# Interface mutations in a nanobody modelled against an AIM24 family protein

The target was an AIM24 family protein, possibly a single domain of it. Its site lay mostly on β-strands and combined nonpolar side chains with acidic ones.

Target sequence: MMDQHMVSGHAPTPPTARMENHGPTMAKIAMRTGAELLARTGSMVAYEGFIQYESNPAALRRVASQWLSGESVPLMRCHGDGILYLADYGANVVCVPLNDENLSVNATNVLAFDAHLTWGVQRVKGMAKFAGQGLFNFGISGTGWVAVTSRGVPVVIDCARDGEIFVDPDALVAWSTGLEMKGRRSFKASSLIGRGSGEAYQLGFSGEGFVVVQPSEDSTERLTEQQQPS

Starting nanobody (VHH) sequence: AVQLQASGGGFVQPGGSLRLSCAASGFLILPYVMGWFRQAPGKEREFVSYITGMDRRTYYEDSVKGRFTISRDNSKNTVYLQMNSLRAEDTATYYCAAAPFPDEPPSEYAYWGQGTQVTVSS

Predicted complex (target, then binder):
Amino acid sequence: MMDQHMVSGHAPTPPTARMENHGPTMAKIAMRTGAELLARTGSMVAYEGFIQYESNPAALRRVASQWLSGESVPLMRCHGDGILYLADYGANVVCVPLNDENLSVNATNVLAFDAHLTWGVQRVKGMAKFAGQGLFNFGISGTGWVAVTSRGVPVVIDCARDGEIFVDPDALVAWSTGLEMKGRRSFKASSLIGRGSGEAYQLGFSGEGFVVVQPSEDSTERLTEQQQPS
Amino acid sequence: AVQLQASGGGFVQPGGSLRLSCAASGFLILPYVMGWFRQAPGKEREFVSYITGMDRRTYYEDSVKGRFTISRDNSKNTVYLQMNSLRAEDTATYYCAAAPFPDEPPSEYAYWGQGTQVTVSS
């Protein structure tokens, strides 16, 4: 009884994996035949049923053609019919359903996503001169699922049209794609260990939307301390 | 563990107001459609209202339009239902729930709260 359209304005409808949290630190993904998921290599905890996962050179080439910076994202292709459990060393997991929507994610916080979504990784303009290695935006859009990670319980900060918020780049998880972003230099007490290794940078966001942050600087300070042993 | 904790119910006279809250733990509500449903004794659970995640569009069952207002505070991981001009037929247990996509039937909601009782009687 329902009218059906051949819709060129709607994506073809490949099977969509359904994602949900299994506790705060694990994604549980119902896979069905035909669904294809790209996941960070090494994120598999367990599976039920008939799940296959592998590096696929053809799938990697298709994925790599969407990269703008040459930055490598170690991805594995998951498919089959069953239940897939993914995690990232105890980090909190946020399962994000997209409904013809877009989202920007810090590339280091991407866990998994439906392969049919439109996605790419690009360096955030102007940030390299403030941070050295830059900030990479994993942009994703369409209808389907993306799972992201957070070190600690993630916090949402609303960004008001006439306000501005500032976050540590290493705390950034995700943000509304339409926000305006700019960097600025600042100093922290922990930066007394050296100018080149101790400089801190903040990201300013303006416009209407949201920013998701991971509440711990531990991941940033742990990486800095590992690189500066005494 | 994932939990949705509904609160704010109570006894109120016809024409009165209540504000329900639903606090989530164990997951971030930001990307989810958050909905309110209600169930009177001996009746099937019925849709009341939902609010979408990132773009915050709202939808209401016709019987509550103009009287109920759904809202969300993503920074507090909480969704609200402001109920004004309450009527005896609004008496029910009110449940909050989360779904990945809008316009889902109750069977497609992934997480459910335990409910809070609203009683409207003179």

Residues were numbered sequentially along each chain, without an antibody numbering scheme. Of the binder's three binding loops, CDR1 initially lay against target Val94, Val96, Pro97, Pro154, Val156 and Phe210. CDR2 reached target Glu101, Asp158 and Phe210, while CDR3 met target Arg18, Asn21, Pro97, Asn99 and Trp145.

All structures and effects were computed, and none was measured experimentally. Each variant was made from the current lead, initially the starting nanobody, and compared with it. A mutation was carried forward only where stated.

## 1. p.Leu30Tyr

Binder Leu30, in CDR1, rested against target Val156 and Phe210. With tyrosine in its place, predicted binding was greatly reduced. The variant could not be placed reliably on the target, leaving the cause uncertain, although the starting interface may have accommodated the larger ring poorly.

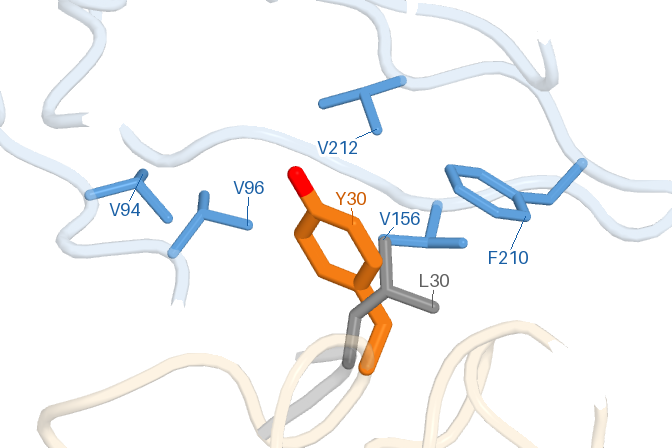
Close-up of p.Leu30Tyr, with the old side chain gray, the new one orange, and target residues including Val156 and Phe210 blue. Only one of the repeated predictions is pictured each time, with dashes for its possible hydrogen bonds; the discussion ignores those that don't recur across predictions.

## 2. p.Pro31Arg

Arginine replaced CDR1 Pro31, which lay on target Val96 and Pro97. Computed binding went down sharply. No dependable model of the complex emerged, but a long, charged side chain probably fitted badly against this largely nonpolar patch.

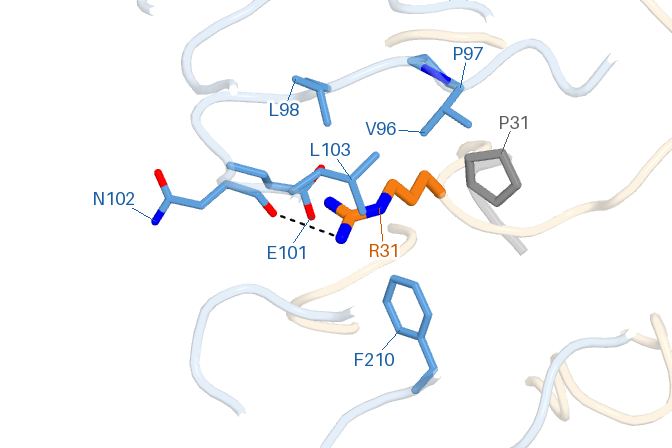
The p.Pro31Arg site with target residues including Val96, Pro97 and Glu101.

## 3. p.Glu104Asp

Glu104 in CDR3, which only grazed target Arg18, was shortened to aspartate. Predicted binding was essentially unchanged. Asp104 formed a salt bridge with Arg18 and the binder shifted on the target, but the new arrangement brought no evident net benefit.

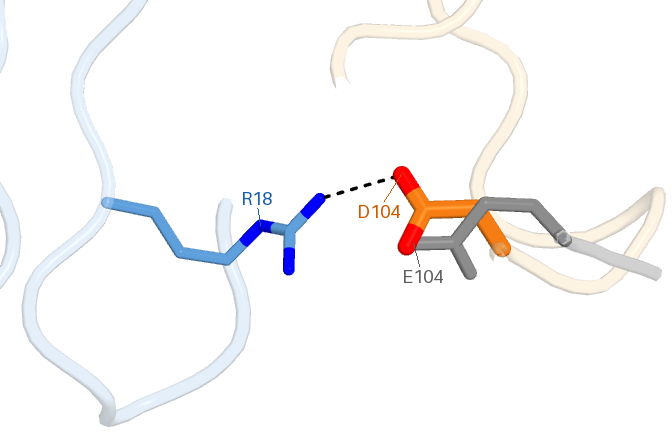
Mutation p.Glu104Asp beside target Arg18, with the old binder superposed on the new pose.

## 4. p.Arg56Gly

Arg56 in CDR2 made a salt bridge with target Asp158. Replacing it with glycine left computed binding about level. Gly56 had no persistent target contact, suggesting that the bridge contributed little, as is common for ion pairs that compete with water.

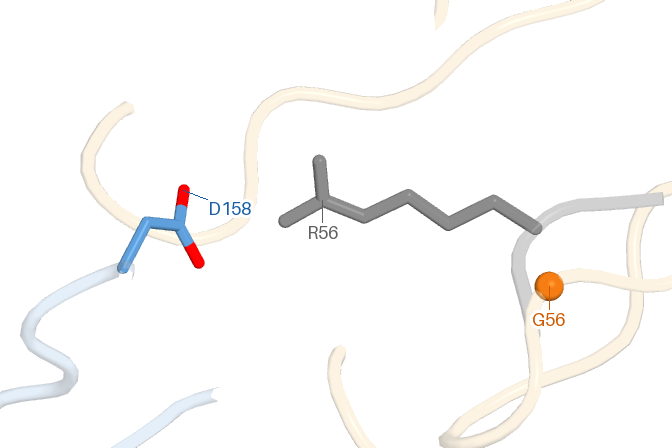
Mutation p.Arg56Gly shown with target Asp158.

## 5. p.Phe101Met

Methionine replaced the binder's CDR3 Phe101, whose ring contacted target Pro97, Asn99 and Trp145. The exchange was computed to be roughly neutral. Met101 kept only the contact with Asn99, so the ring's wider packing appeared dispensable in this background.

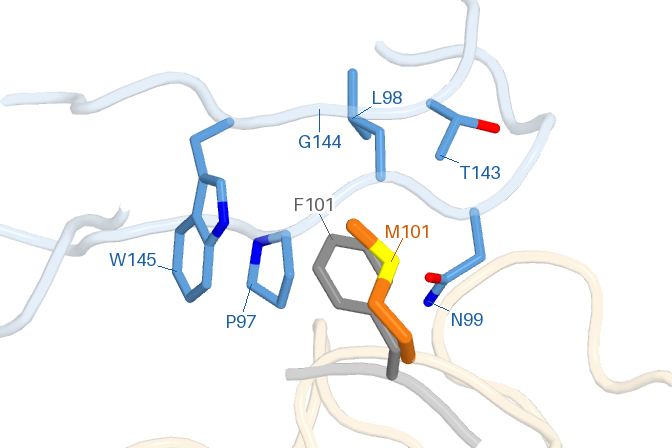
The p.Phe101Met site with target residues including Pro97, Asn99 and Trp145.

## 6. p.Pro100Ala

CDR3 Pro100, seated against target Pro97 and Trp145, was changed to alanine. Predicted binding was improved, and the variant became the current lead. Ala100 touched the same residues, so the contacts did not explain the gain. Removing the proline ring relaxes the backbone and frees an amide NH, either of which may have helped.

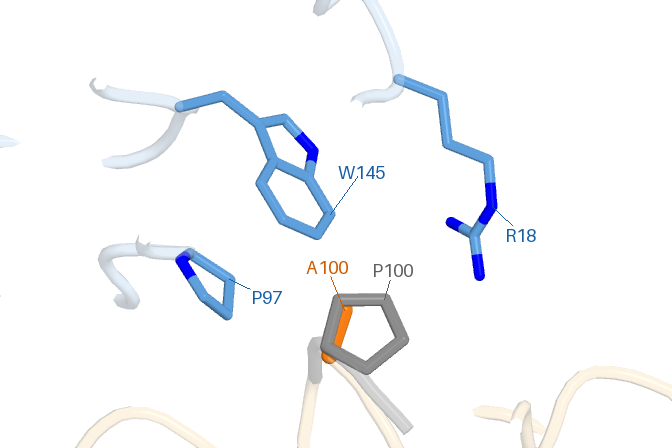
Mutation p.Pro100Ala alongside target Arg18, Pro97 and Trp145.

## 7. p.Glu108Asp

In the current lead, CDR3 Glu108 made only glancing contact with target Arg18. Shortening it to aspartate had no clear effect on predicted binding. Asp108 remained just as peripheral and carried the same charge, which probably accounted for the similarity.

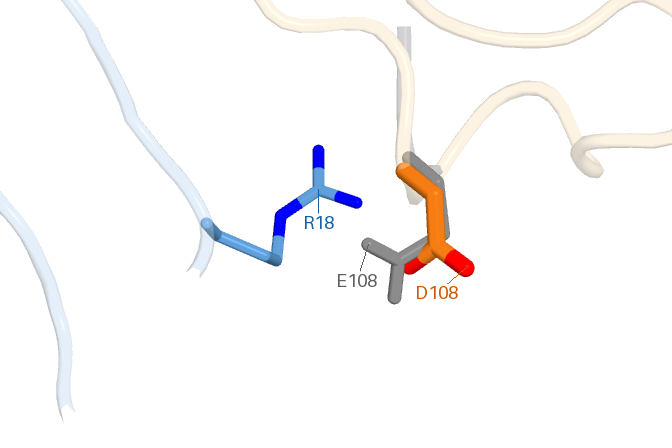
Mutation p.Glu108Asp shown with target Arg18.

## 8. p.Met54Ile

Isoleucine replaced CDR2 Met54, which leaned on target Glu101 and Phe210. Computed binding went up markedly, and the mutation joined p.Pro100Ala in the current lead.

Ile54 retained that packing and added a backbone hydrogen bond to target Glu101. Binder Thr52 and the Asp55 backbone also gained hydrogen bonds to Glu101, while the backbone of framework Asn74 bonded to target Asp158. The less flexible, β-branched side chain may have settled CDR2 so that its polar groups lined up with the target's carboxylate.

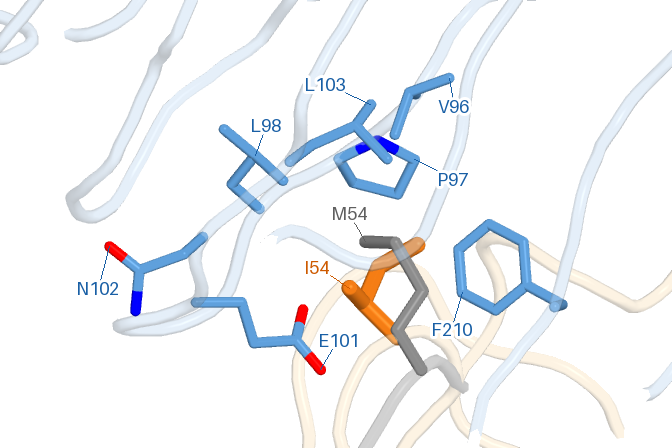
The p.Met54Ile site with target residues including Val96, Glu101 and Phe210.

## 9. p.Arg57Ser

CDR2 Arg57 hydrogen-bonded to the target backbone at Asn99 and Asp100. Its replacement by serine was computed to be unfavorable. Ser57 made no lasting contact, and binder Thr52 lost its hydrogen bond to target Glu101. Serine was probably too short to reach the target backbone and steady the loop.

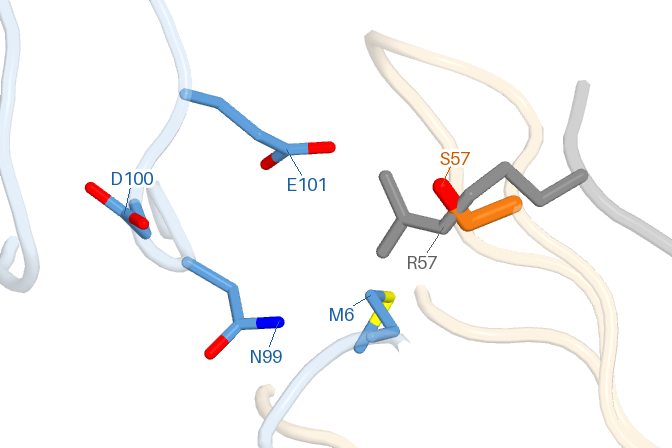
Mutation p.Arg57Ser with target Met6, Asn99, Asp100 and Glu101.

## 10. p.Asp55Gly

Glycine replaced CDR2 Asp55, which lay against target Glu101 despite their like charges and hydrogen-bonded to it through the backbone. Predicted binding was reduced. Gly55 kept that bond, but binder Ile54 lost its own to Glu101 while gaining contact with target Val96. Lost packing and a looser loop may have outweighed any relief of repulsion.

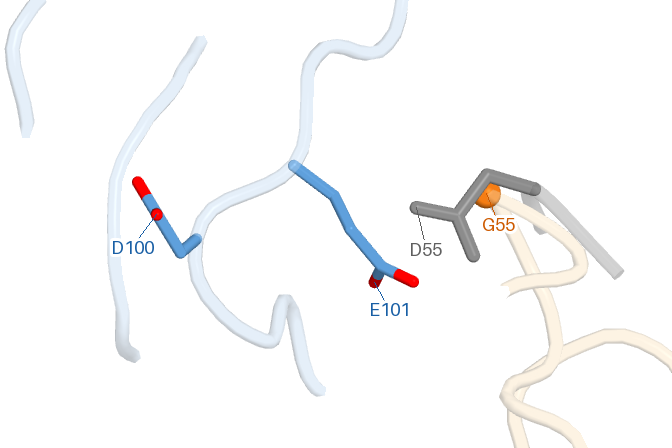
Mutation p.Asp55Gly beside target Asp100 and Glu101.

## 11. p.Asp55Arg

The same binder aspartate, next to target Glu101, was changed to arginine, reversing its charge. Computed binding went down. Arg55 preserved the packing and backbone bond with Glu101, and added a salt bridge to target Asp100 and a hydrogen bond to its backbone. However, binder Thr52 lost its bond to Glu101, and binder Asn74 lost hydrogen bonding and packing with target Asp158. Taken with the glycine variant, this suggested that aspartate supported the surrounding network better than either substitute.

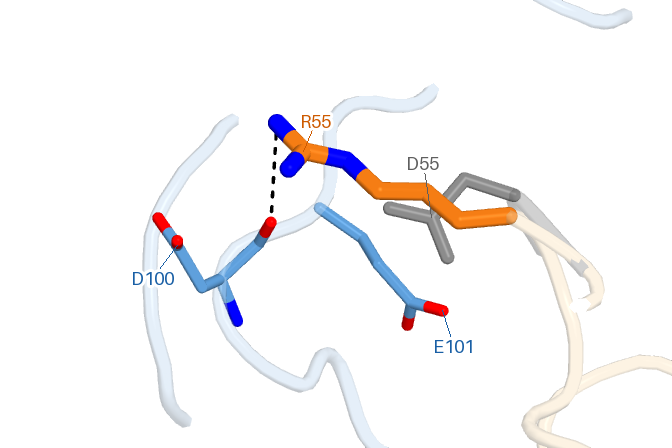
Mutation p.Asp55Arg with target Asp100 and Glu101.

## 12. p.Leu30Asp

Aspartate replaced CDR1 Leu30, still in contact with target Val156 and Phe210. The mutation was computed to be strongly unfavorable. The binder's position was too uncertain to assign contacts, but burying a carboxylate against nonpolar side chains was a plausible cause.

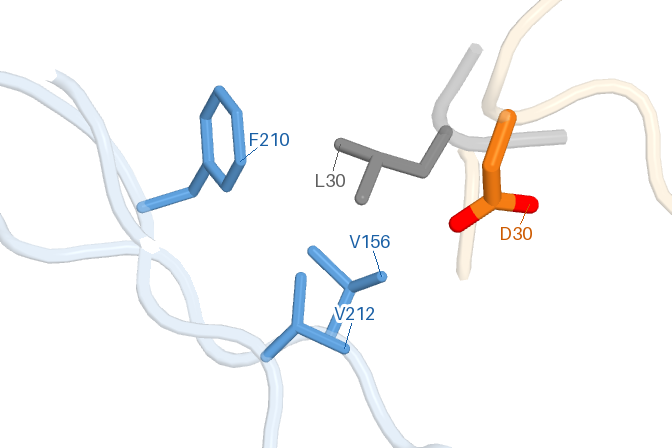
The p.Leu30Asp site with target Val156, Phe210 and Val212.

## 13. p.Leu30Tyr

Tyrosine again replaced the binder leucine facing target Val156 and Phe210, now in the p.Met54Ile/p.Pro100Ala background. Predicted binding was about unchanged. Tyr30 spread across target Val94, Val156, Phe210 and Val212, and binder Ile54 reached target Val96. In exchange, the binder lost Leu28 packing with target Val156, a Ser75 backbone bond to target Asp158 and a Glu104 salt bridge to target Arg18. The contrast with variant 1 suggested that a better anchored binder could absorb the ring, with gains and losses cancelling.

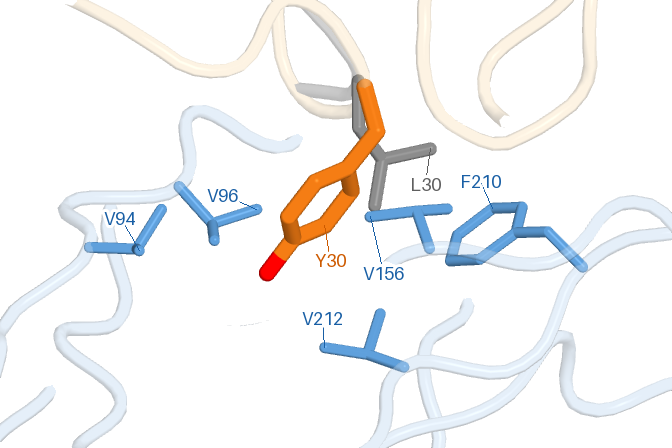
Mutation p.Leu30Tyr among target Val94, Val96, Val156, Phe210 and Val212.

## 14. p.Arg56Tyr

CDR2 Arg56, ion-paired with target Asp158, was exchanged for tyrosine. Computed binding stayed much the same. Tyr56 hydrogen-bonded to Asp158, while binder Ser75 lost a bond to that residue's backbone. As with glycine, the positive charge here seemed unnecessary.

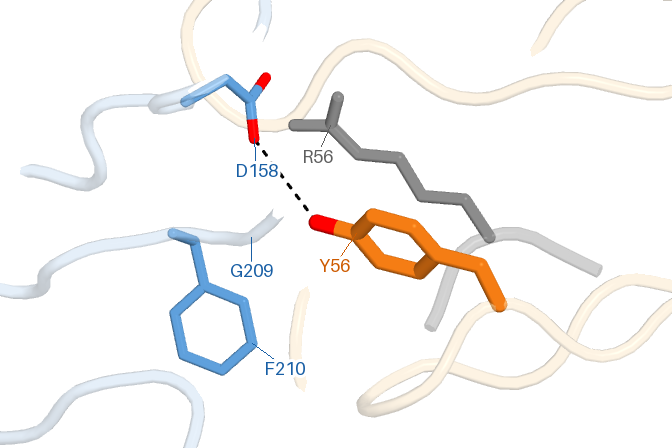
Mutation p.Arg56Tyr alongside target Asp158, Gly209 and Phe210.

## 15. p.Pro31Gly

Glycine replaced CDR1 Pro31, removing the ring that sat on target Val96 and Pro97. Predicted binding was improved, and this variant became the current lead. Gly31 only skimmed target Val96, Pro97, Asn99 and Glu101. Binder Leu28 gained packing with target Val94, and binder Tyr32 with target Trp145. Meanwhile, binder Leu28 and Leu30 lost contact with target Val156, and binder Asn74 lost a hydrogen bond to target Asp158. A small, flexible residue may have let CDR1 reseat in a way that bulky arginine could not.

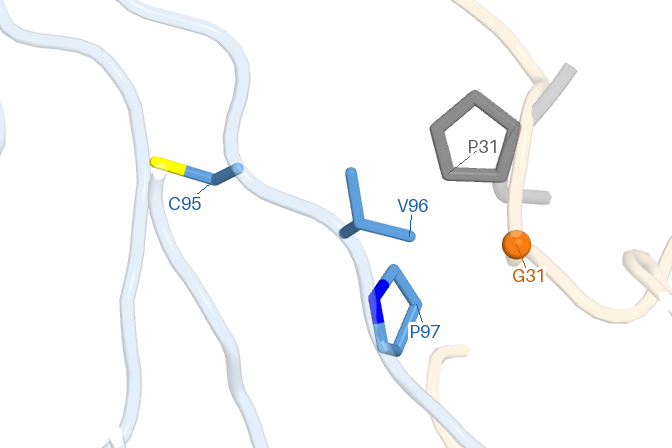
The p.Pro31Gly site with target Cys95, Val96 and Pro97.

## 16. p.Tyr59Arg

Tyr59 in CDR2, which had no sustained target contact, was changed to arginine. The computed effect on binding was neutral. Arg59 likewise stayed off the target, probably explaining the tolerance, although binder Phe101 lost contact with target Gly144.

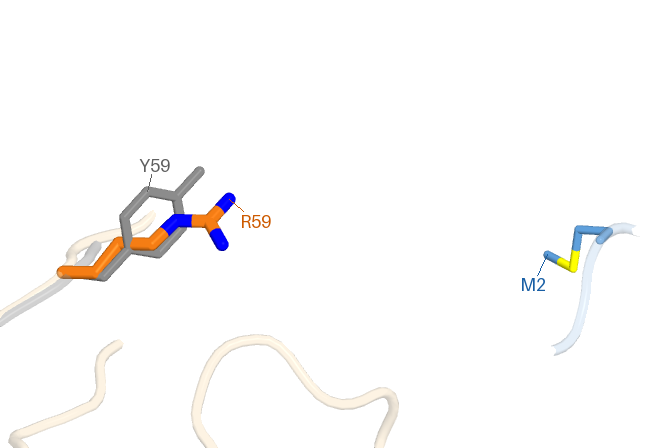
Mutation p.Tyr59Arg shown with target Met2.

## Final design and target preferences

The best design overall was p.Pro31Gly/p.Met54Ile/p.Pro100Ala. Its predicted binding was greatly improved over the start, and its interface was modelled with confidence.

Final sequence: AVQLQASGGGFVQPGGSLRLSCAASGFLILGYVMGWFRQAPGKEREFVSYITGIDRRTYYEDSVKGRFTISRDNSKNTVYLQMNSLRAEDTATYYCAAAAFPDEPPSEYAYWGQGTQVTVSS

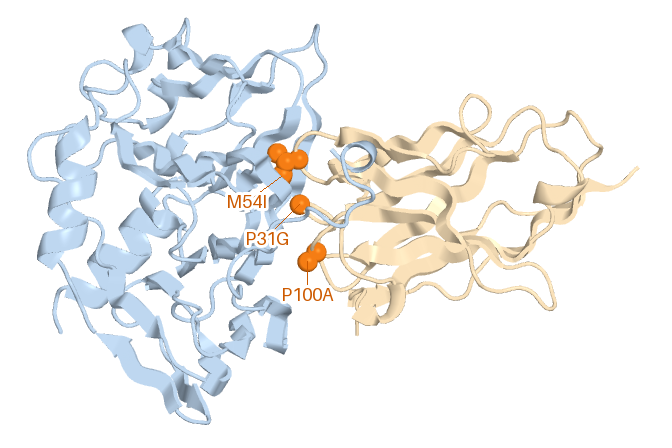
The whole final complex, with the target pale blue, the binder pale orange and side chains differing from the start as orange spheres.

The predictions favored nonpolar packing supported by hydrogen bonds around target Glu101. In CDR2, this meant β-branched Ile54 against target Phe210, Thr52 and Asp55 bonding to Glu101, and the long Arg57 reaching the target backbone. Alanine was preferred to proline at binder position 100, against target Pro97 and Trp145, and glycine to proline at position 31. Binder Leu28, Leu30 and Tyr32 covered nonpolar surface, with tyrosine at position 30 tolerated only in the later background.

The predictions disfavored aspartate at binder position 30, arginine at 31, shortening Arg57 to serine, and replacing Asp55 with glycine or arginine despite its apparent charge clash. The mutations tried at binder positions 56, 59, 101, 104 and 108 mattered little. Overall, the models favored close loop fit and an intact CDR2 hydrogen-bond network over additional salt bridges.